# Fitting a helical minibinder to a Bacteroidota ATPase

This site on a Bacteroidota ATPase poses a problem of mixed chemistry: aromatic rings, methionines and prolines lie beside acidic side chains and exposed backbone. A binder must cover the oily patches while accommodating the polar groups around them.

Target sequence: MNNLLLFEFSVNKENNTVTVTREFAASRDLVWDAWTKPELLDQWWAPRPYRNKTKKMDFRVGGYWLYAMISPENETHWCKADYQKIEDQVSYSCLDAFCDEEGNINVAFPRSQWNNRFSDNGDNTTVAITVQYNSLEDLEKVIQMGFKEGFTMGLNQLDELLQTVTTK

Starting binder, 81 residues: MENKEDAMMAFFLKIFFDTAKYLIDQVENGKMDAEFVKKIFKQLLDRLEEAMEENKDNPEYYKYLKDLYDKAYELLKKLSQ

The predicted pose of the binder on its target:
């Protein structure tokens, strides 16, 4: 019946926002878990061959997710998502930035404002994602440097992960 | 400002390169379409050319980016055979 799953990636230069809408062949509670539990995030968040490793995750308003992307040469690149708003199983927002191992923000890199919304679509789930930058310059640089390609690969990796867990 | 921009550009382009190279393994394992991966490499080469032009007055970053470009070019050539 539903042979085509939605995937849209768009850039809005008027408000410095990337908008992604993607349908996953999994229940909303499972897709929510994949975005909010470190043991799942560590399996898909970093585009391969990078590995993702959570140091600390406190998924609550005012909590944070401190994690590293680890290169094939074992170089670590630390990131922190500071959680702002959470509506259980429906949506959350966070402010994401590169940082050091202790979570001190690296101001040399753009910060990004993430807003993720999860809704049912029959047996599937639609995730609506916005990522907003402080300036058009930051948005354009992030796109030029391959954010679309990298994030798309991550979402494809999530597809693979979800197929594995739903067949068990 | 220039050092911040150069460091950010080099970091993201290295991730892009590493990811693209990984996709070649997926093509060889029958898990990825070769034409899709060729398009990714062409995008990577375009981004590297832009970064090299922006860094032509910074020999260390230029050489680093040029090395990535040459490697990506050879990988695309091999994938295209």
């Amino acid at each position: 019946m539903n042979n085509l799953l939605l995937f849209e990636f768009s850039v809005n230069k008027e408000n410095n926002t990337v908008t992604v809408t993607r349908e996953f062949a999994a229940s909303r509670d499972l897709v929510w878990d994949a975005w909010t539990k470190p043991e799942l995030l560590d399996q898909w968040w970093a585009p391969r061959p990078y590995r993702n490793k959570t140091k600390k995750m406190d998924f609550r308003v005012g909590g944070y997710w401190l994690y590293a992307m680890i290169s094939p040469e074992n170089e670590t690149h630390w990131c922190k998502a500071d959680y702002q708003k959470i509506e259980d199983q429906v949506s959350y927002s966070c402010l994401d930035a590169f940082c050091d191992e202790e979570g001190n923000i690296n101001v040399a890199f753009p910060r990004s404002q993430w807003n993720n919304r999860f809704s049912d679509n029959g047996d599937n789930t639609t995730v609506a994602i916005t990522v907003q930058y402080n300036s058009l310059e930051d948005l354009e640089k992030v796109i030029q440097m391959g954010f679309k390609e990298g994030f798309t690969m991550g979402l494809n990796q999530l597809d693979e992960l979800l197929q594995t867990v739903t067949t068990k | 400002m220039e050092n911040k921009e150069d460091a950010m550009m080099a970091f993201f382009l290295k991730i892009f390169f590493d990811t693209a190279k990984y996709l070649i393994d997926q093509v060889e394992n029958g898990k990825m379409d070769a034409e899709f991966v060729k398009k990714i490499f062409k995008q990577l080469l375009d981004r590297l050319e832009e970064a090299m032009e922006e860094n032509k007055d910074n020999p260390e970053y230029y050489k680093y980016l040029k090395d990535l470009y040459d490697k990506a070019y050879e990988l695309l050539k091999k994938l295209s055979q």

Everything said here about structures and binding comes from computational prediction, not measurement.

Each step changes the parent, the best binder so far, and only a predicted improvement is carried forward. The changed positions up to 23 lie in the binder's first helix, and the rest in its second.

## 1. Phe12Leu and Leu23Ile

Binder Phe12 rests against target Phe98, Phe109 and Met145, and binder Leu23 against Met153. Could these changes give a tighter hold?

Prediction: No, a far looser one. Ile23 still meets target Met153, but Leu12 loses Phe109. Leucine may fill the aromatic patch poorly, though either change could be responsible.

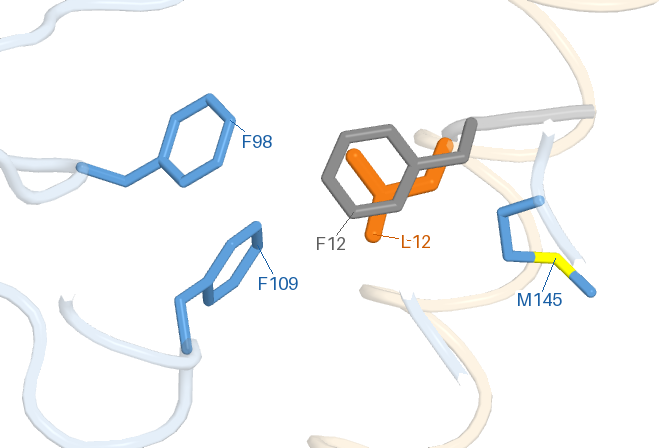
Phe12Leu beside target Phe98, Phe109 and Met145, with the old side chain gray, the new one orange and target residues blue. Dashes in these pictures mark polar contacts in a single prediction; the text follows the consensus of the predictions, so the two can differ.

## 2. Met8Ile

Binder Met8 touches target Phe109, Pro110, Lys141 and Met145. Is isoleucine harmful or helpful here?

Prediction: Neither; roughly neutral. Ile8 settles against target Ala108 and Phe109, suggesting that methionine's longer reach is dispensable.

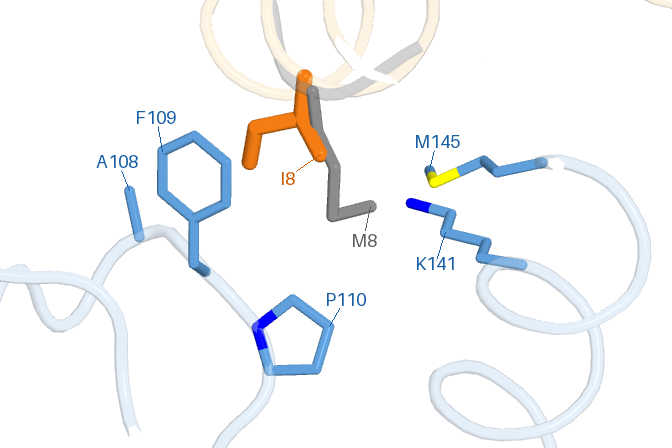
Met8Ile near target Ala108, Phe109 and Met145.

## 3. Met8Pro and Arg47Gln

Binder Met8 covers target Phe109, while binder Arg47 hydrogen-bonds to the backbone of target Gln144. In your view, do these changes make the binder stick better?

Prediction: No, binding is much worse. No reliable arrangement of the complex emerges. Proline may distort the helix, and glutamine lacks arginine's reach and charge; their effects cannot be separated.

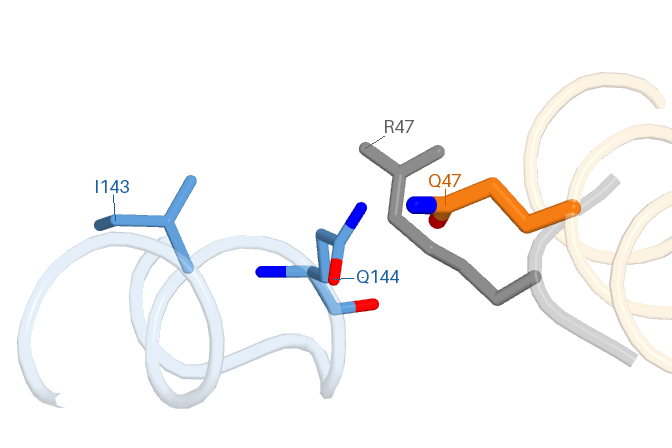
Arg47Gln, overlaid on the parent's pose, near target Ile143 and Gln144.

## 4. Asp18Pro

Binder Asp18 hydrogen-bonds to target Tyr50 and touches Pro49 and Pro72, close to the like charge of Glu73. Could proline tighten the hold?

Prediction: No, it loosens greatly, and the binder's placement becomes uncertain. Proline removes the repulsion but also the hydrogen-bonding side chain, and probably kinks the helix.

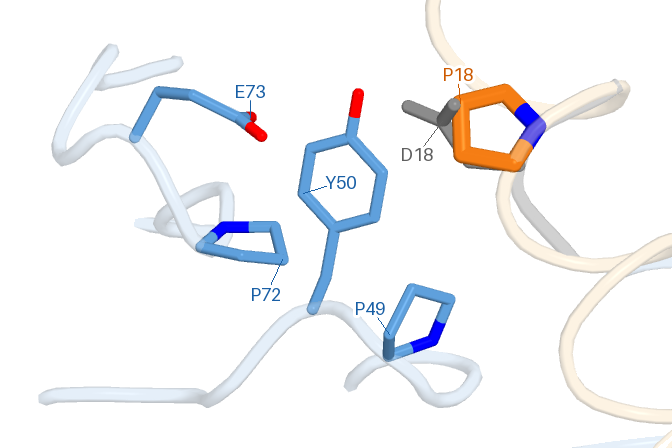
Asp18Pro beside target Pro49, Tyr50 and Glu73.

## 5. Tyr22Leu

Binder Tyr22 lies against target Arg48 and Pro49. Does leucine harm or help the complex?

Prediction: It harms it. Leu22 touches the same residues, but a flat ring probably covers this stretch of loop better.

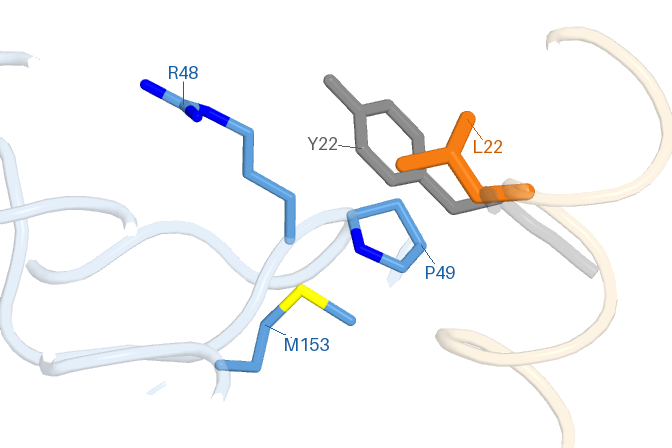
Tyr22Leu beside target Arg48 and Pro49.

## 6. Asp18Glu

Binder Asp18 bonds to target Tyr50 and touches Pro72. Does a longer acid stick better?

Prediction: No, binding worsens. Glu18 loses that hydrogen bond and the Pro72 contact, yet remains near target Glu73. Aspartate's short length seems to matter.

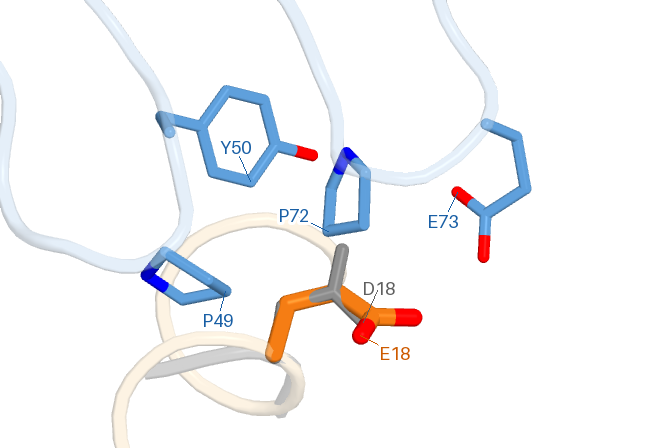
Asp18Glu among target Tyr50, Pro72 and Glu73.

## 7. Thr19Tyr and Leu23Phe

Binder Thr19 hydrogen-bonds to the backbone of target Arg48 and, like binder Leu23, touches Met153. Could aromatic rings grip more tightly?

Prediction: No, the grip loosens. Tyr19 trades its Arg48 bond for bonds to the backbone of target Gly146 and Gly150, while Phe23 stays on Met153. Binder Phe16 loses target Glu149, so the added bulk may shift the helix.

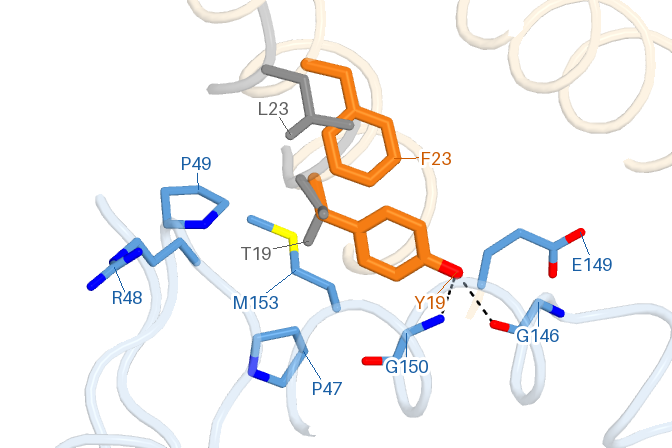
Thr19Tyr and Leu23Phe near target Arg48, Gly146, Gly150 and Met153.

## 8. Asp18Phe

Binder Asp18 sits by target Pro49 and Pro72, bonded to Tyr50. Is phenylalanine harmful or helpful?

Prediction: Very harmful, leaving no dependable pose. The ring cannot replace the hydrogen bond and may crowd the target's loops.

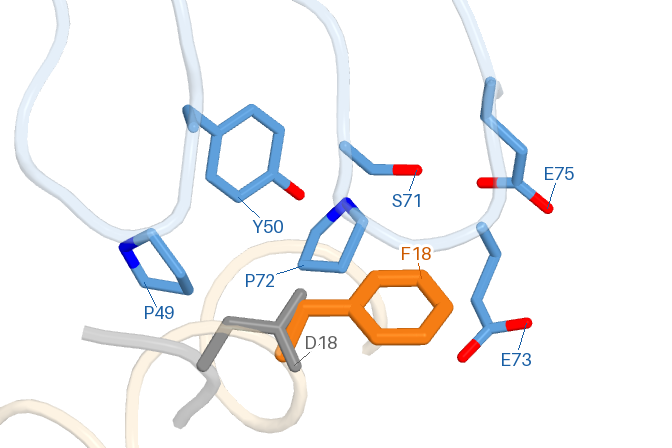
Asp18Phe near target Tyr50, Pro72 and Glu73.

## 9. Lys4Ala and Thr19Ile

Binder Lys4 touches target Ala108; binder Thr19 bonds to the Arg48 backbone and touches Met153. Do these changes improve binding?

Prediction: No, it stays roughly where it was. Ala4 still meets target Ala108, while Ile19 gives up threonine's contacts for Pro47. Nonpolar packing may offset the lost bond.

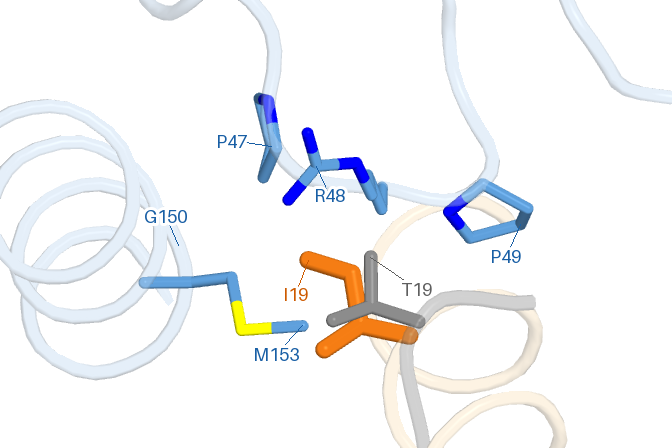
Thr19Ile near target Pro47, Arg48 and Met153.

## 10. Phe16Ile and Gln43Asn

Binder Phe16 rests on target Gly146 and Glu149, and binder Gln43 only grazes Glu149. Could smaller side chains tighten the hold?

Prediction: No, the hold stays similar. Each replacement keeps its predecessor's contacts, so a ring at 16 appears optional in this pairing.

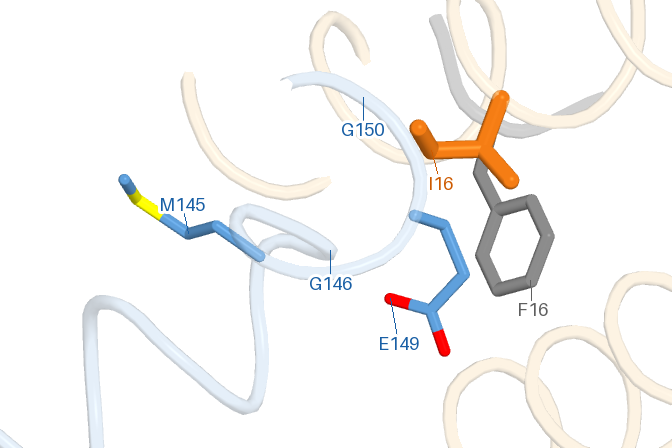
Phe16Ile beside target Gly146 and Glu149.

## 11. Ile15Arg and Arg47Phe

Binder Ile15 touches target Tyr50, and binder Arg47 bonds to the Gln144 backbone. Are these changes harmful or helpful?

Prediction: Harmful. Arg15 still touches target Tyr50, and Phe47 meets Gln144 without the hydrogen bond. That loss, or a charge in largely nonpolar surroundings at 15, could explain it.

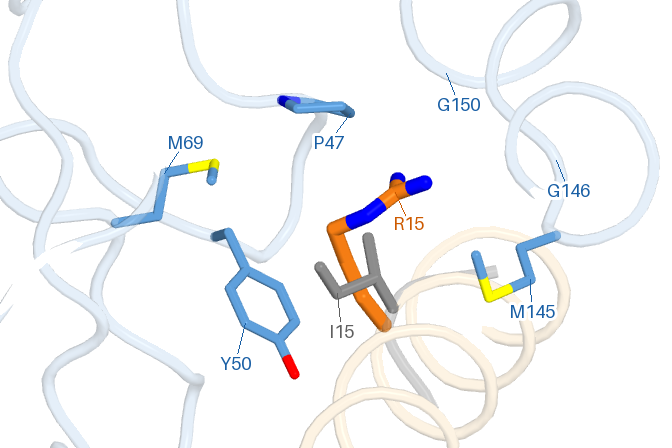
Ile15Arg near target Pro47, Tyr50 and Met69.

## 12. Leu13Tyr

Binder Leu13 makes no lasting contact with the target. Does tyrosine make the binder stick better?

Prediction: Yes, binding improves. Tyr13 hydrogen-bonds to target Gln144, and binder Arg47 gains a backbone hydrogen bond to that residue too. Tyrosine's length and hydroxyl probably secure this edge of the site. The variant becomes the parent.

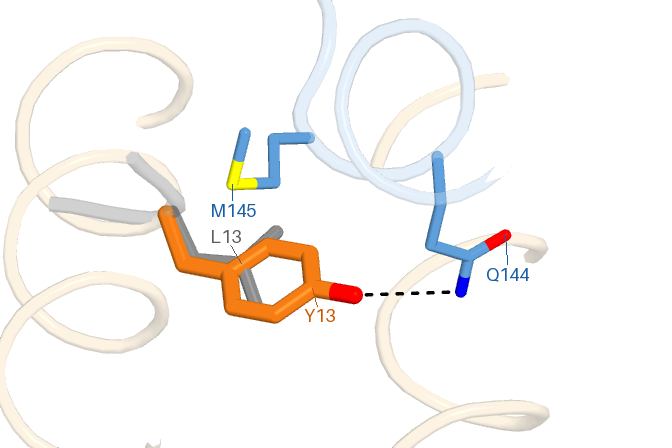
Leu13Tyr beside target Gln144 and Met145.

## 13. Met8Ile and Ile15Leu

In this parent, binder Met8 touches target Phe109 and Pro110, and binder Ile15 touches Tyr50. Could these changes give a tighter hold?

Prediction: Yes, a tighter hold. Ile8 nestles against target His77, Phe98 and Phe109. Leu15 adds target Pro47 and a backbone hydrogen bond to Tyr50. The helix may seat more snugly. Met8Ile was neutral on the earlier parent, but neither change is isolated on this one. Both are carried forward.

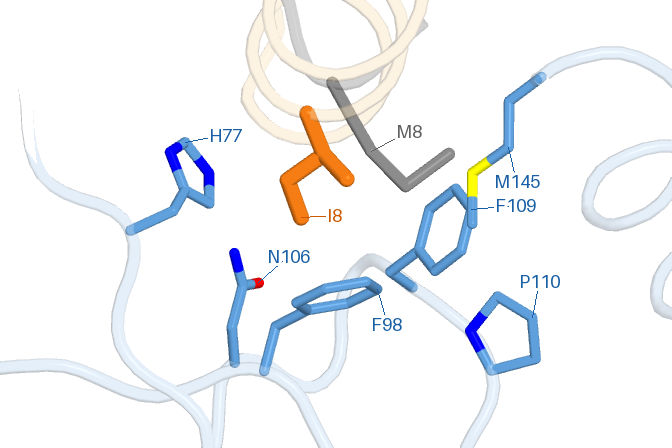
Met8Ile among target His77, Phe98 and Phe109.

## 14. Gln43Lys

Binder Gln43 just brushes target Glu149. Is a positive charge harmful or helpful?

Prediction: Neither. Lys43 forms a salt bridge with target Glu149 but also approaches target Lys148, so attraction and repulsion may cancel.

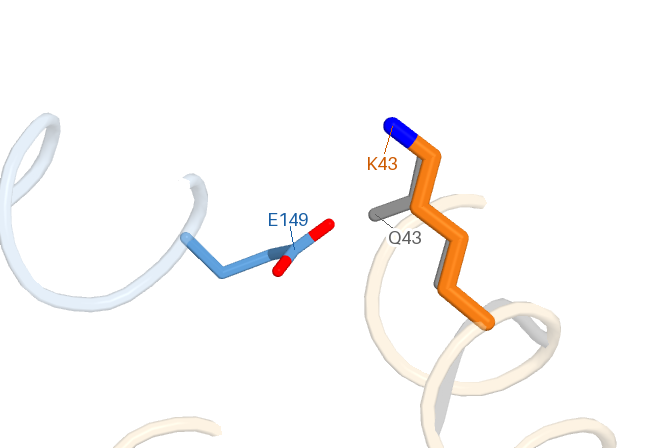
Gln43Lys beside target Glu149.

## 15. Phe12Leu and Thr19Ser

Binder Phe12 now contacts target Met69, Phe98 and Met145; binder Thr19 bonds to the Arg48 backbone and touches Met153. Do these changes improve binding?

Prediction: No, binding is far worse. Ser19 preserves threonine's contacts, while Leu12 exchanges target Met69 for Phe109, and binder Tyr13 loses its bond to Gln144. Together with step 1, this casts suspicion on losing the ring, though Phe12Leu is never tested alone.

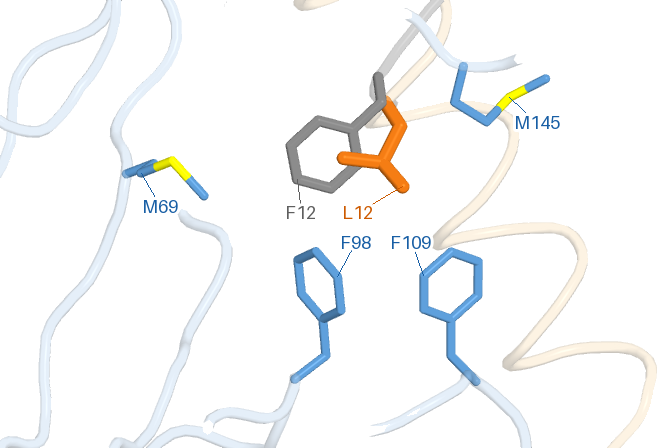
Phe12Leu among target Met69, Phe98, Phe109 and Met145.

## 16. Phe12Asn and Arg47Glu

Binder Phe12 occupies the patch around target Phe98. Binder Arg47 now hydrogen-bonds with target Ile143 and Gln144 and forms a salt bridge with Glu149. Could these changes strengthen the hold?

Prediction: No, it weakens sharply, with no trustworthy placement. Asparagine probably suits the oily patch badly, and glutamate may repel target Glu149; either could be decisive.

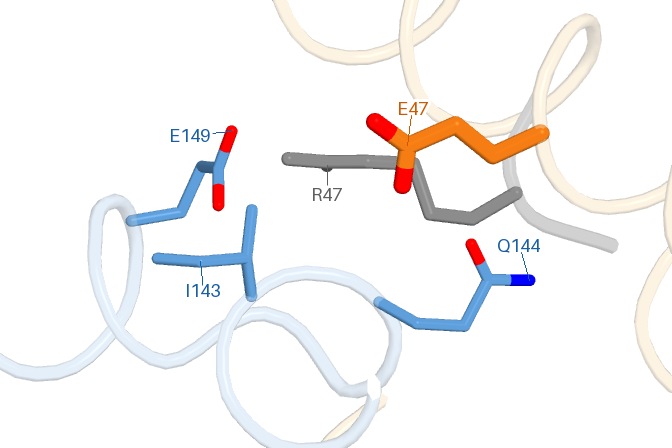
Arg47Glu, overlaid on the parent's pose, near target Ile143, Gln144 and Glu149.

## 17. Arg47Ile and Glu54Gln

Binder Arg47 links target Ile143, Gln144 and Glu149, whereas binder Glu54 has no steady partner on the target. Do these changes harm or help?

Prediction: They harm. Ile47 touches target Gln144 without the hydrogen bonds or salt bridge, and Gln54 hardly reaches it. Losing arginine's polar network is the likelier cause.

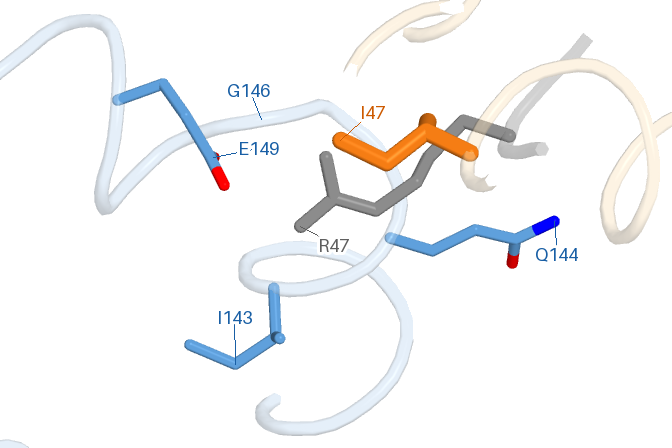
Arg47Ile near target Ile143, Gln144 and Glu149.

## 18. Phe16Leu

Binder Phe16 covers target Gly146 and Glu149. Does leucine stick better?

Prediction: No, binding worsens. Leu16 keeps target Glu149 but loses Gly146. Isoleucine kept both in step 10, on an earlier parent, so covering the glycine may matter more than having a ring.

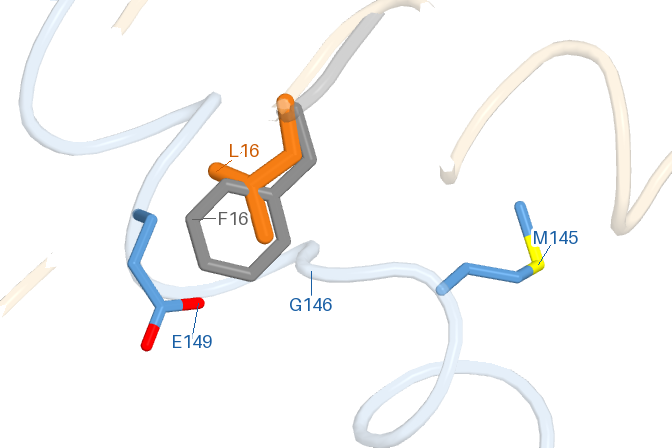
Phe16Leu beside target Gly146 and Glu149.

## What this target wants

The best design comes from step 13 and carries Met8Ile, Leu13Tyr and Ile15Leu. It is predicted to bind far better than the starting binder, with a confidently modelled interface.

Final sequence: MENKEDAIMAFFYKLFFDTAKYLIDQVENGKMDAEFVKKIFKQLLDRLEEAMEENKDNPEYYKYLKDLYDKAYELLKKLSQ

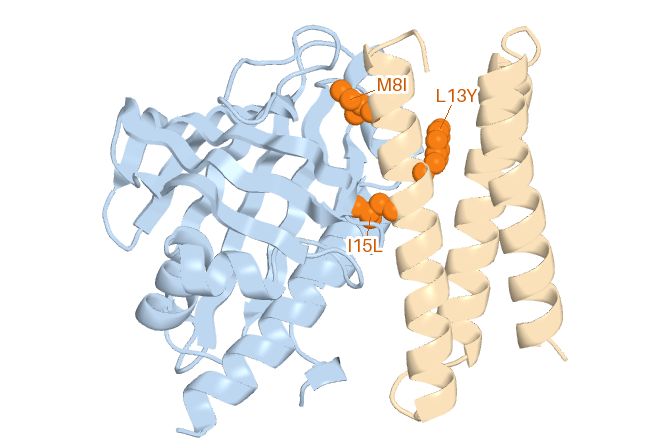
The final complex, with the target pale blue, the binder pale orange and side chains that differ from the start as orange spheres.

The predictions favor a first helix with a nonpolar face. Binder Ile8 and Phe12 cover the patch around target Phe98, Leu15 meets Pro47 and Tyr50, and Tyr22 lays its ring along Arg48 and Pro49. Position 16 seems to need a side chain that covers target Gly146.

Around this core, they favor polar groups of the right length: binder Asp18 for target Tyr50, Tyr13 for Gln144, and Arg47 for Ile143, Gln144 and Glu149. Position 19 appears to tolerate threonine or isoleucine, and a salt bridge from 43 brings no clear predicted gain.

They disfavor proline in the first helix, a longer acid or a ring at 18, leucine at 16 or 22, and rings at 19 and 23 together. Every variant lacking Phe12 or Arg47 is also predicted to bind worse, though each carries another change that may share the blame.